Target: Fis family transcriptional regulator, from Caballeronia.

Target sequence: MSKTDTHASNGGAAKRPQLKRSDLLPMPAATFRAASLRNHLALVALRQGFGNAEIAGDLLKAAYLTYYICGIDADEGSLETCVAAELTIKASVAHAKMAGEWTLKSDHAHYVEKMLCQHDAQLTTLGFRTIDAAARRLSQVLEDGGMPNLASKYMRVLKQRCESPTHLVPA

Starting binder, a 65-residue minibinder: EFFLYFLSPFTEKEVKKQMKRFLKNSPNPRKAKKEFMRAYKRLQKRFDLDLSTDDVEDLFEEILD

Predicted complex (target, then binder):
């Protein structure tokens, strides 16, 4: 008889992620409605020529978050929309720095709107844990002083799908 | 912080904040109101927002005064 037996499986029953009911449900409607209004108004302001750096930054963050929520396994159309939105918003910022005018290239504005509609669908249908995980990952990138570059990230996705289509996707 | 994105509930106070932000660089407040109301009506159809279009219009007029 051994009370010092180490067969206790505490290390083997290692920490598992706990799934709470709130983590599986979408965020409260009041929260996503406020976020959606803010994002769509930012696009309207930019299209109407009275945007600013804060507004453009908010749209970039929405594009980044939308891409991160999609994840590496999303269809190419969804990822490409986020990339096109990023490029469109960055072109507006570059123009504002050069010319002092906040405009959105009119023939590309639909990419930003499509990205926002995609984001709305994510916020209304996905569990909070999925959205929060993407938001935390994005926050870490931003705190490290970087800006995401969705075009570069997407090019890596395309290369990986061509070279190793199935078994190398990290979880 | 980016997490605060999820902590701003839809209230009259939040809508007024967004109206003021929307007006910040606007050269024409009446055009800005029109565009704000157009966007709000589109979102109202998608989300059934808690504030009526009439209430939001009244809030916007209050800010323009």

The structures below are computed models, and the changes in binding are a model's scores of those predicted interfaces; nothing here was measured.

### Round 1: F3M + E35K + Y40T

The triple mutant F3M + E35K + Y40T was predicted to be a much weaker binder than the starting design, which stayed the running best. Phe3, in the binder's first helix, had rested against the target's Ala135. In the third helix, Glu35 lay along the target's Gln48 and Tyr40 covered its Leu37. The model found no placement of the mutant it could trust, so the new contacts cannot be read. Thr40 is much smaller than Tyr40 and offers Leu37 less surface, which may have contributed.

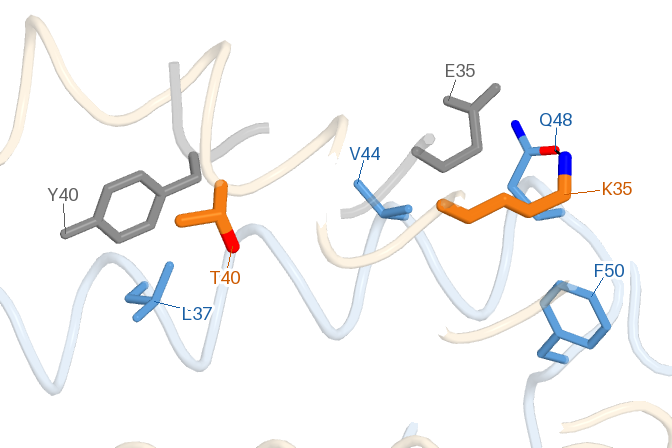
Close-up of E35K and Y40T, with the old side chains in gray, the new ones in orange and the target's Leu37, Val44, Gln48 and Phe50 in blue. These views use one predicted model apiece and draw its polar contacts as dashes; the text counts only contacts that most of the models share.

### Round 2: F3H + P9A + D48Q

F3H + P9A + D48Q came out ahead of the starting design in the prediction, and all three mutations were carried forward. The contacts do not explain why. His3 lost the hold on the target's Ala135 and found no lasting partner, while Gln48, like Asp48 before it, only brushed the target's Arg33. Ala9, in the loop after the first helix, settled against Ala30 of the target. Elsewhere, the binder's Phe2 gained the target's Ser139, but Asn25 lost a side-chain hydrogen bond to the backbone of Gly51.

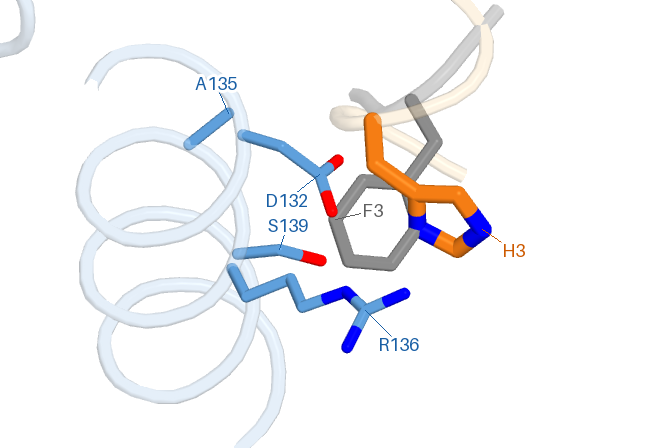
Close-up of F3H, with the target's Asp132, Ala135, Arg136 and Ser139.

### Round 3: Q18L + F36V + L49I

By the model, Q18L + F36V + L49I was far less likely to bind than the running best, and was dropped. Gln18, in the second helix, had touched the target's Leu37, Arg38 and Leu41; Leu18 kept only Arg38. Val36 moved from the target's Leu41 to its Phe50, perhaps because valine is smaller than phenylalanine. Ile49 still covered Arg33. Nearby, the binder's Phe10 gave up its backbone-to-backbone hydrogen bond with the target's Ala30.

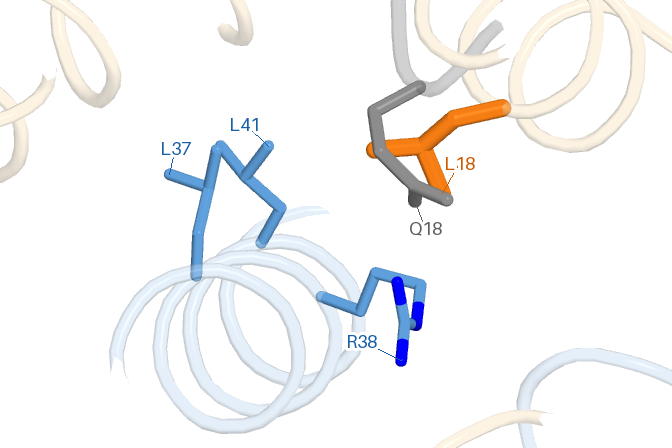
Close-up of Q18L, with the target's Leu37, Arg38 and Leu41.

### Round 4: F2W + F6I + A39S + L49M

F2W + F6I + A39S + L49M was predicted to impair binding badly, so the running best stood. Phe2 had sat among the target's Lys61, Leu65, Ala135, Leu138 and Ser139; Trp2 shifted to Asp132 and Ala135. Phe6, one turn along the first helix, had lain against Ile131 and Ala135, whereas Ile6 met only Phe128. Isoleucine is smaller and has no aromatic ring, so it may have filled this site less well. Ser39 and Met49 kept the contacts of the residues they replaced.

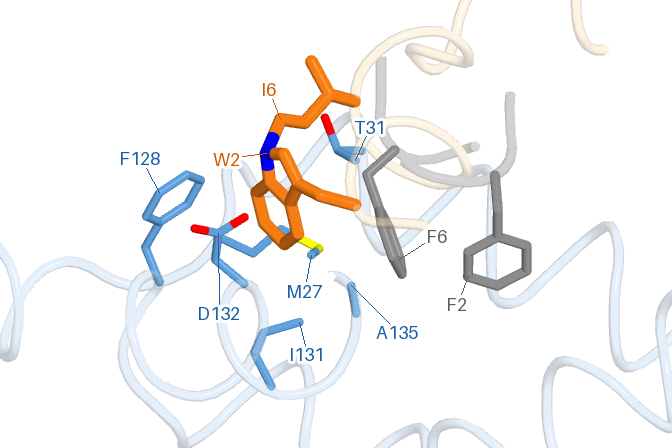
Close-up of F2W and F6I, the old binder laid onto the new pose, with the target's Met27, Thr31, Phe128, Ile131, Asp132 and Ala135.

### Round 5: A9W + Q18L + E35G + R46H

A9W + Q18L + E35G + R46H was expected to be a far weaker binder than the running best, and was not kept. The old residues had met the target at separate places: Ala9 at Ala30, Gln18 at Leu37, Arg38 and Leu41, Glu35 at Gln48, and Arg46 through a salt bridge with Asp120. No reliable pose emerged to show what replaced them. Gly35 has no side chain to offer Gln48 and tends to loosen a helix, a possible part of the problem.

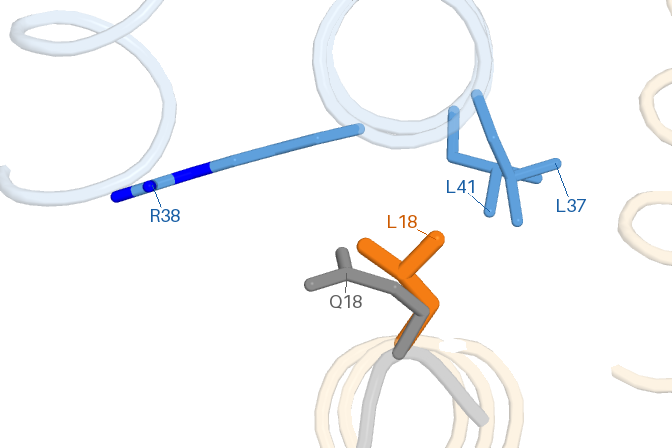
Close-up of Q18L, the variant laid onto the earlier design's pose, with the target's Leu37, Arg38 and Leu41.

### Round 6: F2N + F36Y + L43I

F2N + F36Y + L43I was a much poorer predicted binder, and the running best was unchanged. Phe2 had been held by a largely greasy patch of the target that includes Leu65, Ala135 and Leu138. In the third helix, Phe36 had covered Leu41, and Leu43 had covered Leu37 and His40. The modelled complex was too uncertain to show the new contacts. Asn2 is polar and probably suits that patch poorly, though the other two mutations could also matter.

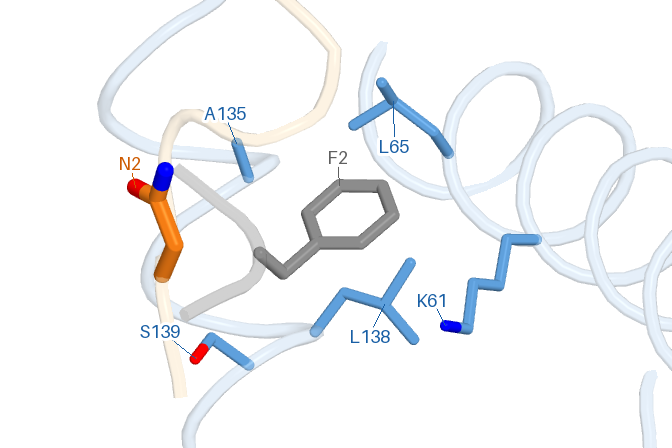
Close-up of F2N, the variant laid onto the earlier design's pose, with the target's Lys61, Leu65, Ala135, Leu138 and Ser139.

### Round 7: A9Q + F10L + F36Q + L43M

A9Q + F10L + F36Q + L43M fell far behind the running best in the prediction and was set aside. Phe10, in the loop between the first two helices, had touched the target's Ala30, Arg33 and Ala34 while its backbone bonded to that of Ala30. Phe36 had lain on the target's Leu41. Again the model gave no dependable arrangement. Gln36 would put a polar group against a greasy leucine, a plausible cost, but the four mutations cannot be separated.

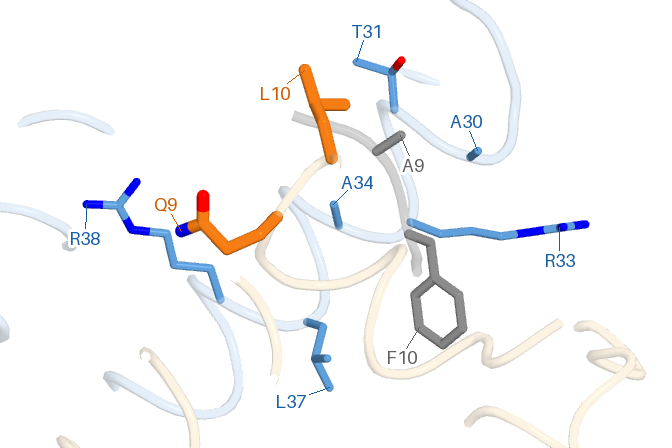
Close-up of F10L and A9Q, the variant laid onto the earlier design's pose, with the target's Ala30, Thr31, Arg33, Ala34, Leu37 and Arg38.

### Round 8: Y5F + F10T + F22Y

Y5F + F10T + F22Y was predicted to impair binding severely, and the running best was kept. Tyr5, in the first helix, had touched the target's Ala35 and Leu65 and hydrogen-bonded to its Asn39. Phe22, in the second helix, had filled a pocket of Leu41, Val44, Ala45 and Phe50. The mutant's pose could not be trusted. Phe5 lacks the hydroxyl needed for a side-chain hydrogen bond, which may be one reason among several.

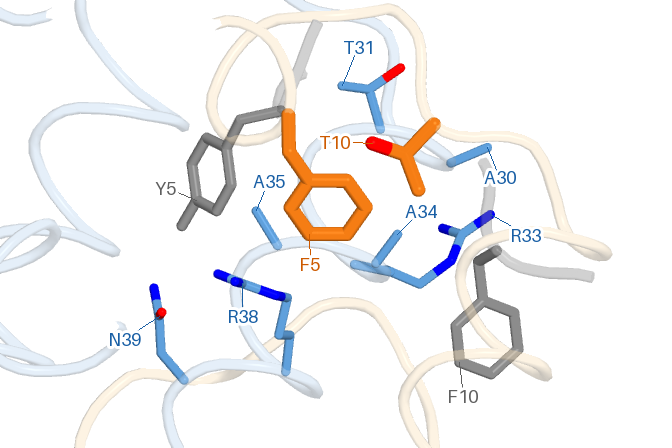
Close-up of Y5F and F10T, with the target's Ala30, Thr31, Arg33, Ala34, Ala35, Arg38 and Asn39.

### Round 9: E1H + F10M + E14V

E1H + F10M + E14V was, by the model, much less likely to bind than the running best, and went no further. Met10 kept none of Phe10's contacts with the target's Ala30, Arg33 and Ala34, nor the backbone hydrogen bond. Val14, in the second helix, did settle against Ala34, where Glu14 had only grazed it. His1 found nothing firm, and Phe2 lost Ser139. The loss around position 10 probably outweighed Val14's small gain.

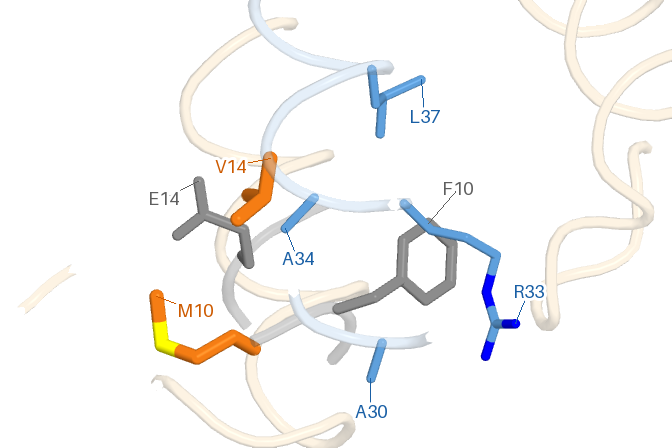
Close-up of F10M and E14V, with the target's Ala30, Arg33, Ala34 and Leu37.

### Round 10: F2T + N25V + L43N

F2T + N25V + L43N was a poorer predicted binder than the running best, which stayed in place. Thr2 lost every steady contact that Phe2 had made; it is small and partly polar, a likely handicap on this patch. The other two positions held on: Val25 kept the target's Phe50 and added Ile55, while Asn43 kept Leu37, lost His40 and gained a hydrogen bond to Ser36.

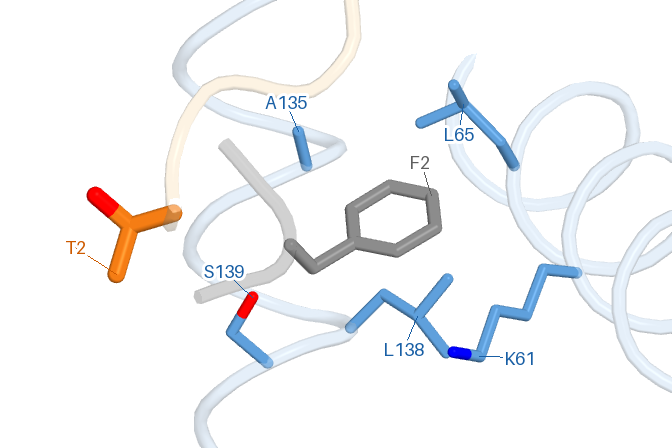
Close-up of F2T, with the target's Lys61, Leu65, Ala135, Leu138 and Ser139.

### Round 11: F2L + F22W + P27E + L43M

F2L + F22W + P27E + L43M was expected to bind far more weakly than the running best, and was rejected. Leu2 held nothing steadily. Trp22 kept the target's Val44, Ala45 and Phe50 but lost Leu41, while Met43 matched Leu43. Pro27, in the loop before the third helix, had rested on Phe50; Glu27 did not, perhaps because a charged side chain gains little beside that ring. Phe10 also lost its backbone hydrogen bond with Ala30.

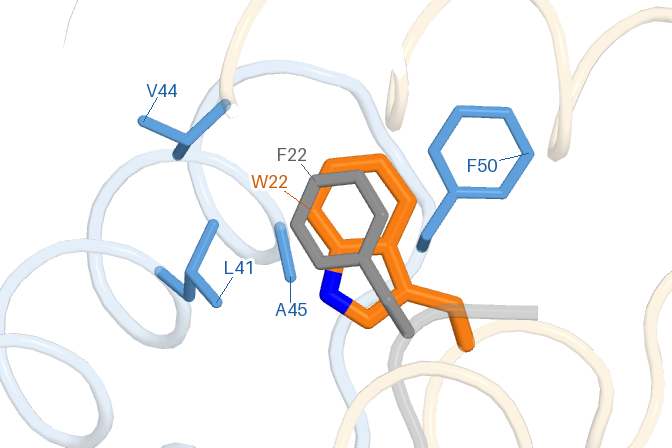
Close-up of F22W, with the target's Leu41, Val44, Ala45 and Phe50.

### Round 12: R21K + R46H + L49E

R21K + R46H + L49E came out behind the running best in the prediction and was not adopted. Arg21, in the second helix, had formed salt bridges with the target's Glu54 and Asp58; Lys21 kept only the one with Glu54. His46 lost Arg46's salt bridge with Asp120, probably because histidine is mostly uncharged at neutral pH. Glu49 lost the target's Arg33. Which loss mattered most cannot be told.

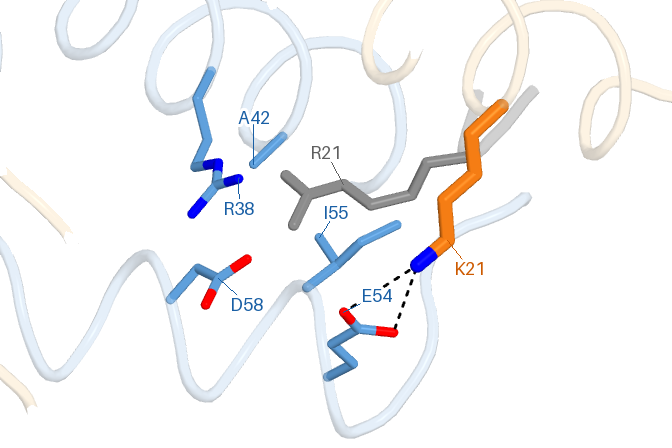
Close-up of R21K, with the target's Arg38, Ala42, Glu54, Ile55 and Asp58.

### Round 13: F2W + F10L + N25A + F47Y

F2W + F10L + N25A + F47Y was predicted to improve binding over the running best, and all four mutations were carried forward. Tyr47, at the end of the third helix, kept the target's Phe32 and Asp120 and added a hydrogen bond to Asp120, which its hydroxyl makes possible and which may have helped. Leu10 kept the backbone bond to Ala30 and reached Leu37. Ala25 touched Phe50 and Gly51. Not everything improved: Trp2 had no steady contact, and the binder's Arg46 lost its salt bridge with Asp120.

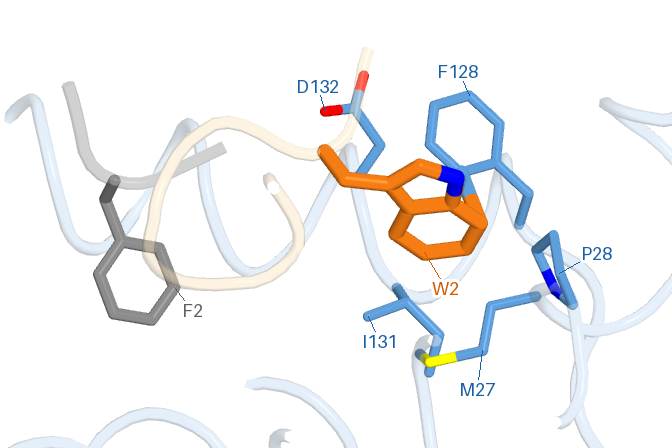
Close-up of F2W, the old binder laid onto the new pose, with the target's Met27, Pro28, Phe128, Ile131 and Asp132.

### Round 14: L4N + F36Y + L49T

L4N + F36Y + L49T was a far poorer predicted binder than the running best, so none of it was kept. Tyr36 still covered the target's Leu41. Thr49 lost Arg33, perhaps because it is shorter than leucine. Asn4 only skimmed Arg38, where Leu4 had skimmed Lys61 and Leu138. Gln18 also lost its hydrogen bond to the backbone of Arg38.

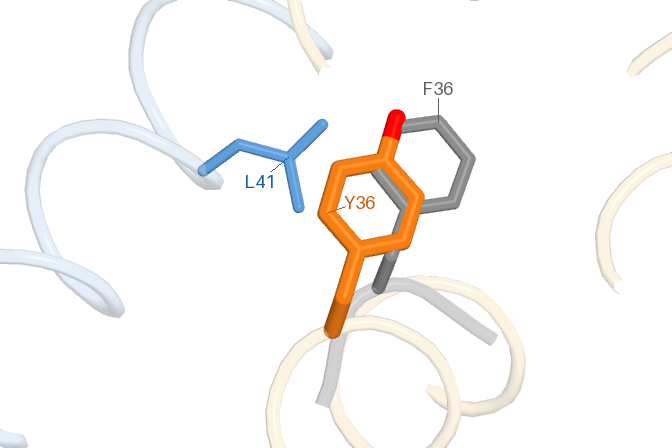
Close-up of F36Y, with the target's Leu41.

### Round 15: L7W + A9P + R21K

L7W + A9P + R21K was expected to be a stronger binder than the running best, and it took over that place. Leu7, in the first helix, had made no steady contact. Trp7 met the target's Met27, Thr31, Phe128, Ile131 and Ala135 and hydrogen-bonded to Asp132; its large aromatic side chain probably helped. Lys21 kept both salt bridges, to Glu54 and Asp58, and added Ile55. Pro9, the starting residue restored, touched Ala30 just as Ala9 had.

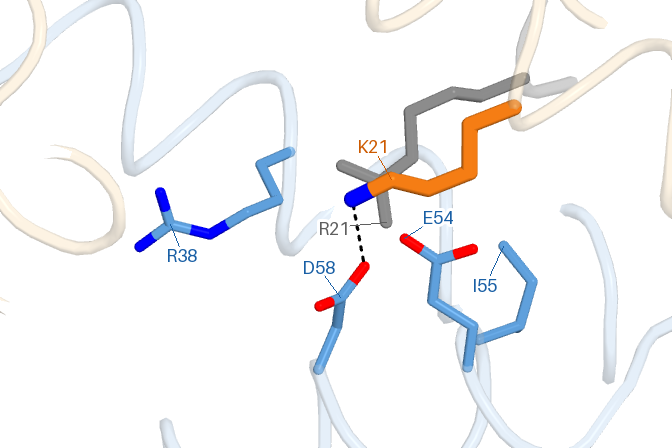
Close-up of R21K, with the target's Arg38, Glu54, Ile55 and Asp58.

### Round 16: W2Y + L10I + Q18I

W2Y + L10I + Q18I was predicted to weaken binding greatly, and the running best survived. In that design Trp2 had rested on the target's Lys61, Ser139, Leu142 and Glu143; Tyr2 held none of them. Ile10 kept the backbone bond to Ala30 but exchanged Leu37 for Ala30 in its packing. Ile18 still touched Leu37 and Arg38, but its side chain cannot hydrogen-bond, so Gln18's links to the backbone of Ala34 and Arg38 were gone, a likely cost.

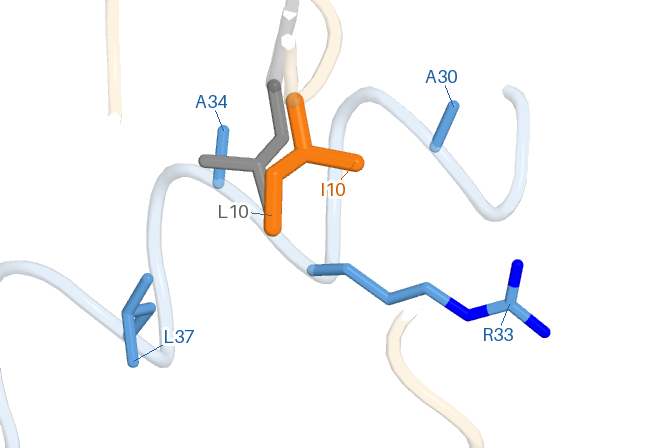
Close-up of L10I, with the target's Ala30, Arg33, Ala34 and Leu37.

### The overall best

The best design was the one from round 15, predicted to be a far stronger binder than the start. It differs by F2W, F3H, L7W, F10L, R21K, N25A, F47Y and D48Q.

Final binder: EWHLYFWSPLTEKEVKKQMKKFLKASPNPRKAKKEFMRAYKRLQKRYQLDLSTDDVEDLFEEILD

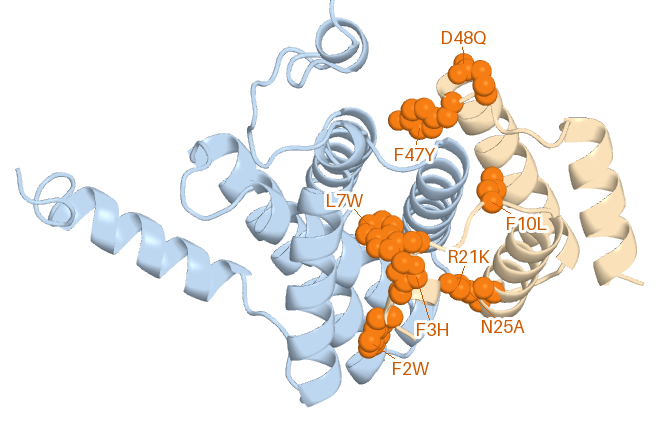
The whole final complex, with the target in pale blue, the binder in pale orange and the side chains that differ from the start as orange spheres.

### What this target wants from a binder

The predictions favor a broad, mostly greasy interface with a few well-placed polar links. Mutations were always tested in groups, so these lessons are tentative.

On the first helix, position 7 looks best served by a large aromatic: Trp7 reaches the target's Phe128 and Ile131 and bonds to Asp132. Position 2 also seems to want bulk, but tryptophan appeared in both a losing and a winning group, and Asn, Thr, Leu and Tyr only in losing ones. Keeping Tyr5 and Phe6 is the cautious choice.

In the loop, Leu10 is favored in the final setting, though it also failed in an earlier group. Met, Thr and Ile fared badly there in their groups.

On the second helix, Gln18 is worth keeping for its links to the target's backbone; groups with Leu or Ile there lost. Position 21 needs a positive charge facing Glu54 and Asp58, and lysine can supply it, though its results were mixed. Phe22 suits its greasy pocket, and a small Ala25 is compatible with the close approach to Gly51.

On the third helix, Phe36 and Leu43 outlasted every group that replaced them, and Tyr47 pairs well with Asp120. Just beyond it, Leu49 is the safer partner for Arg33.

What to avoid is polar or undersized side chains on the greasy patches, and a charge beside Phe50 at position 27.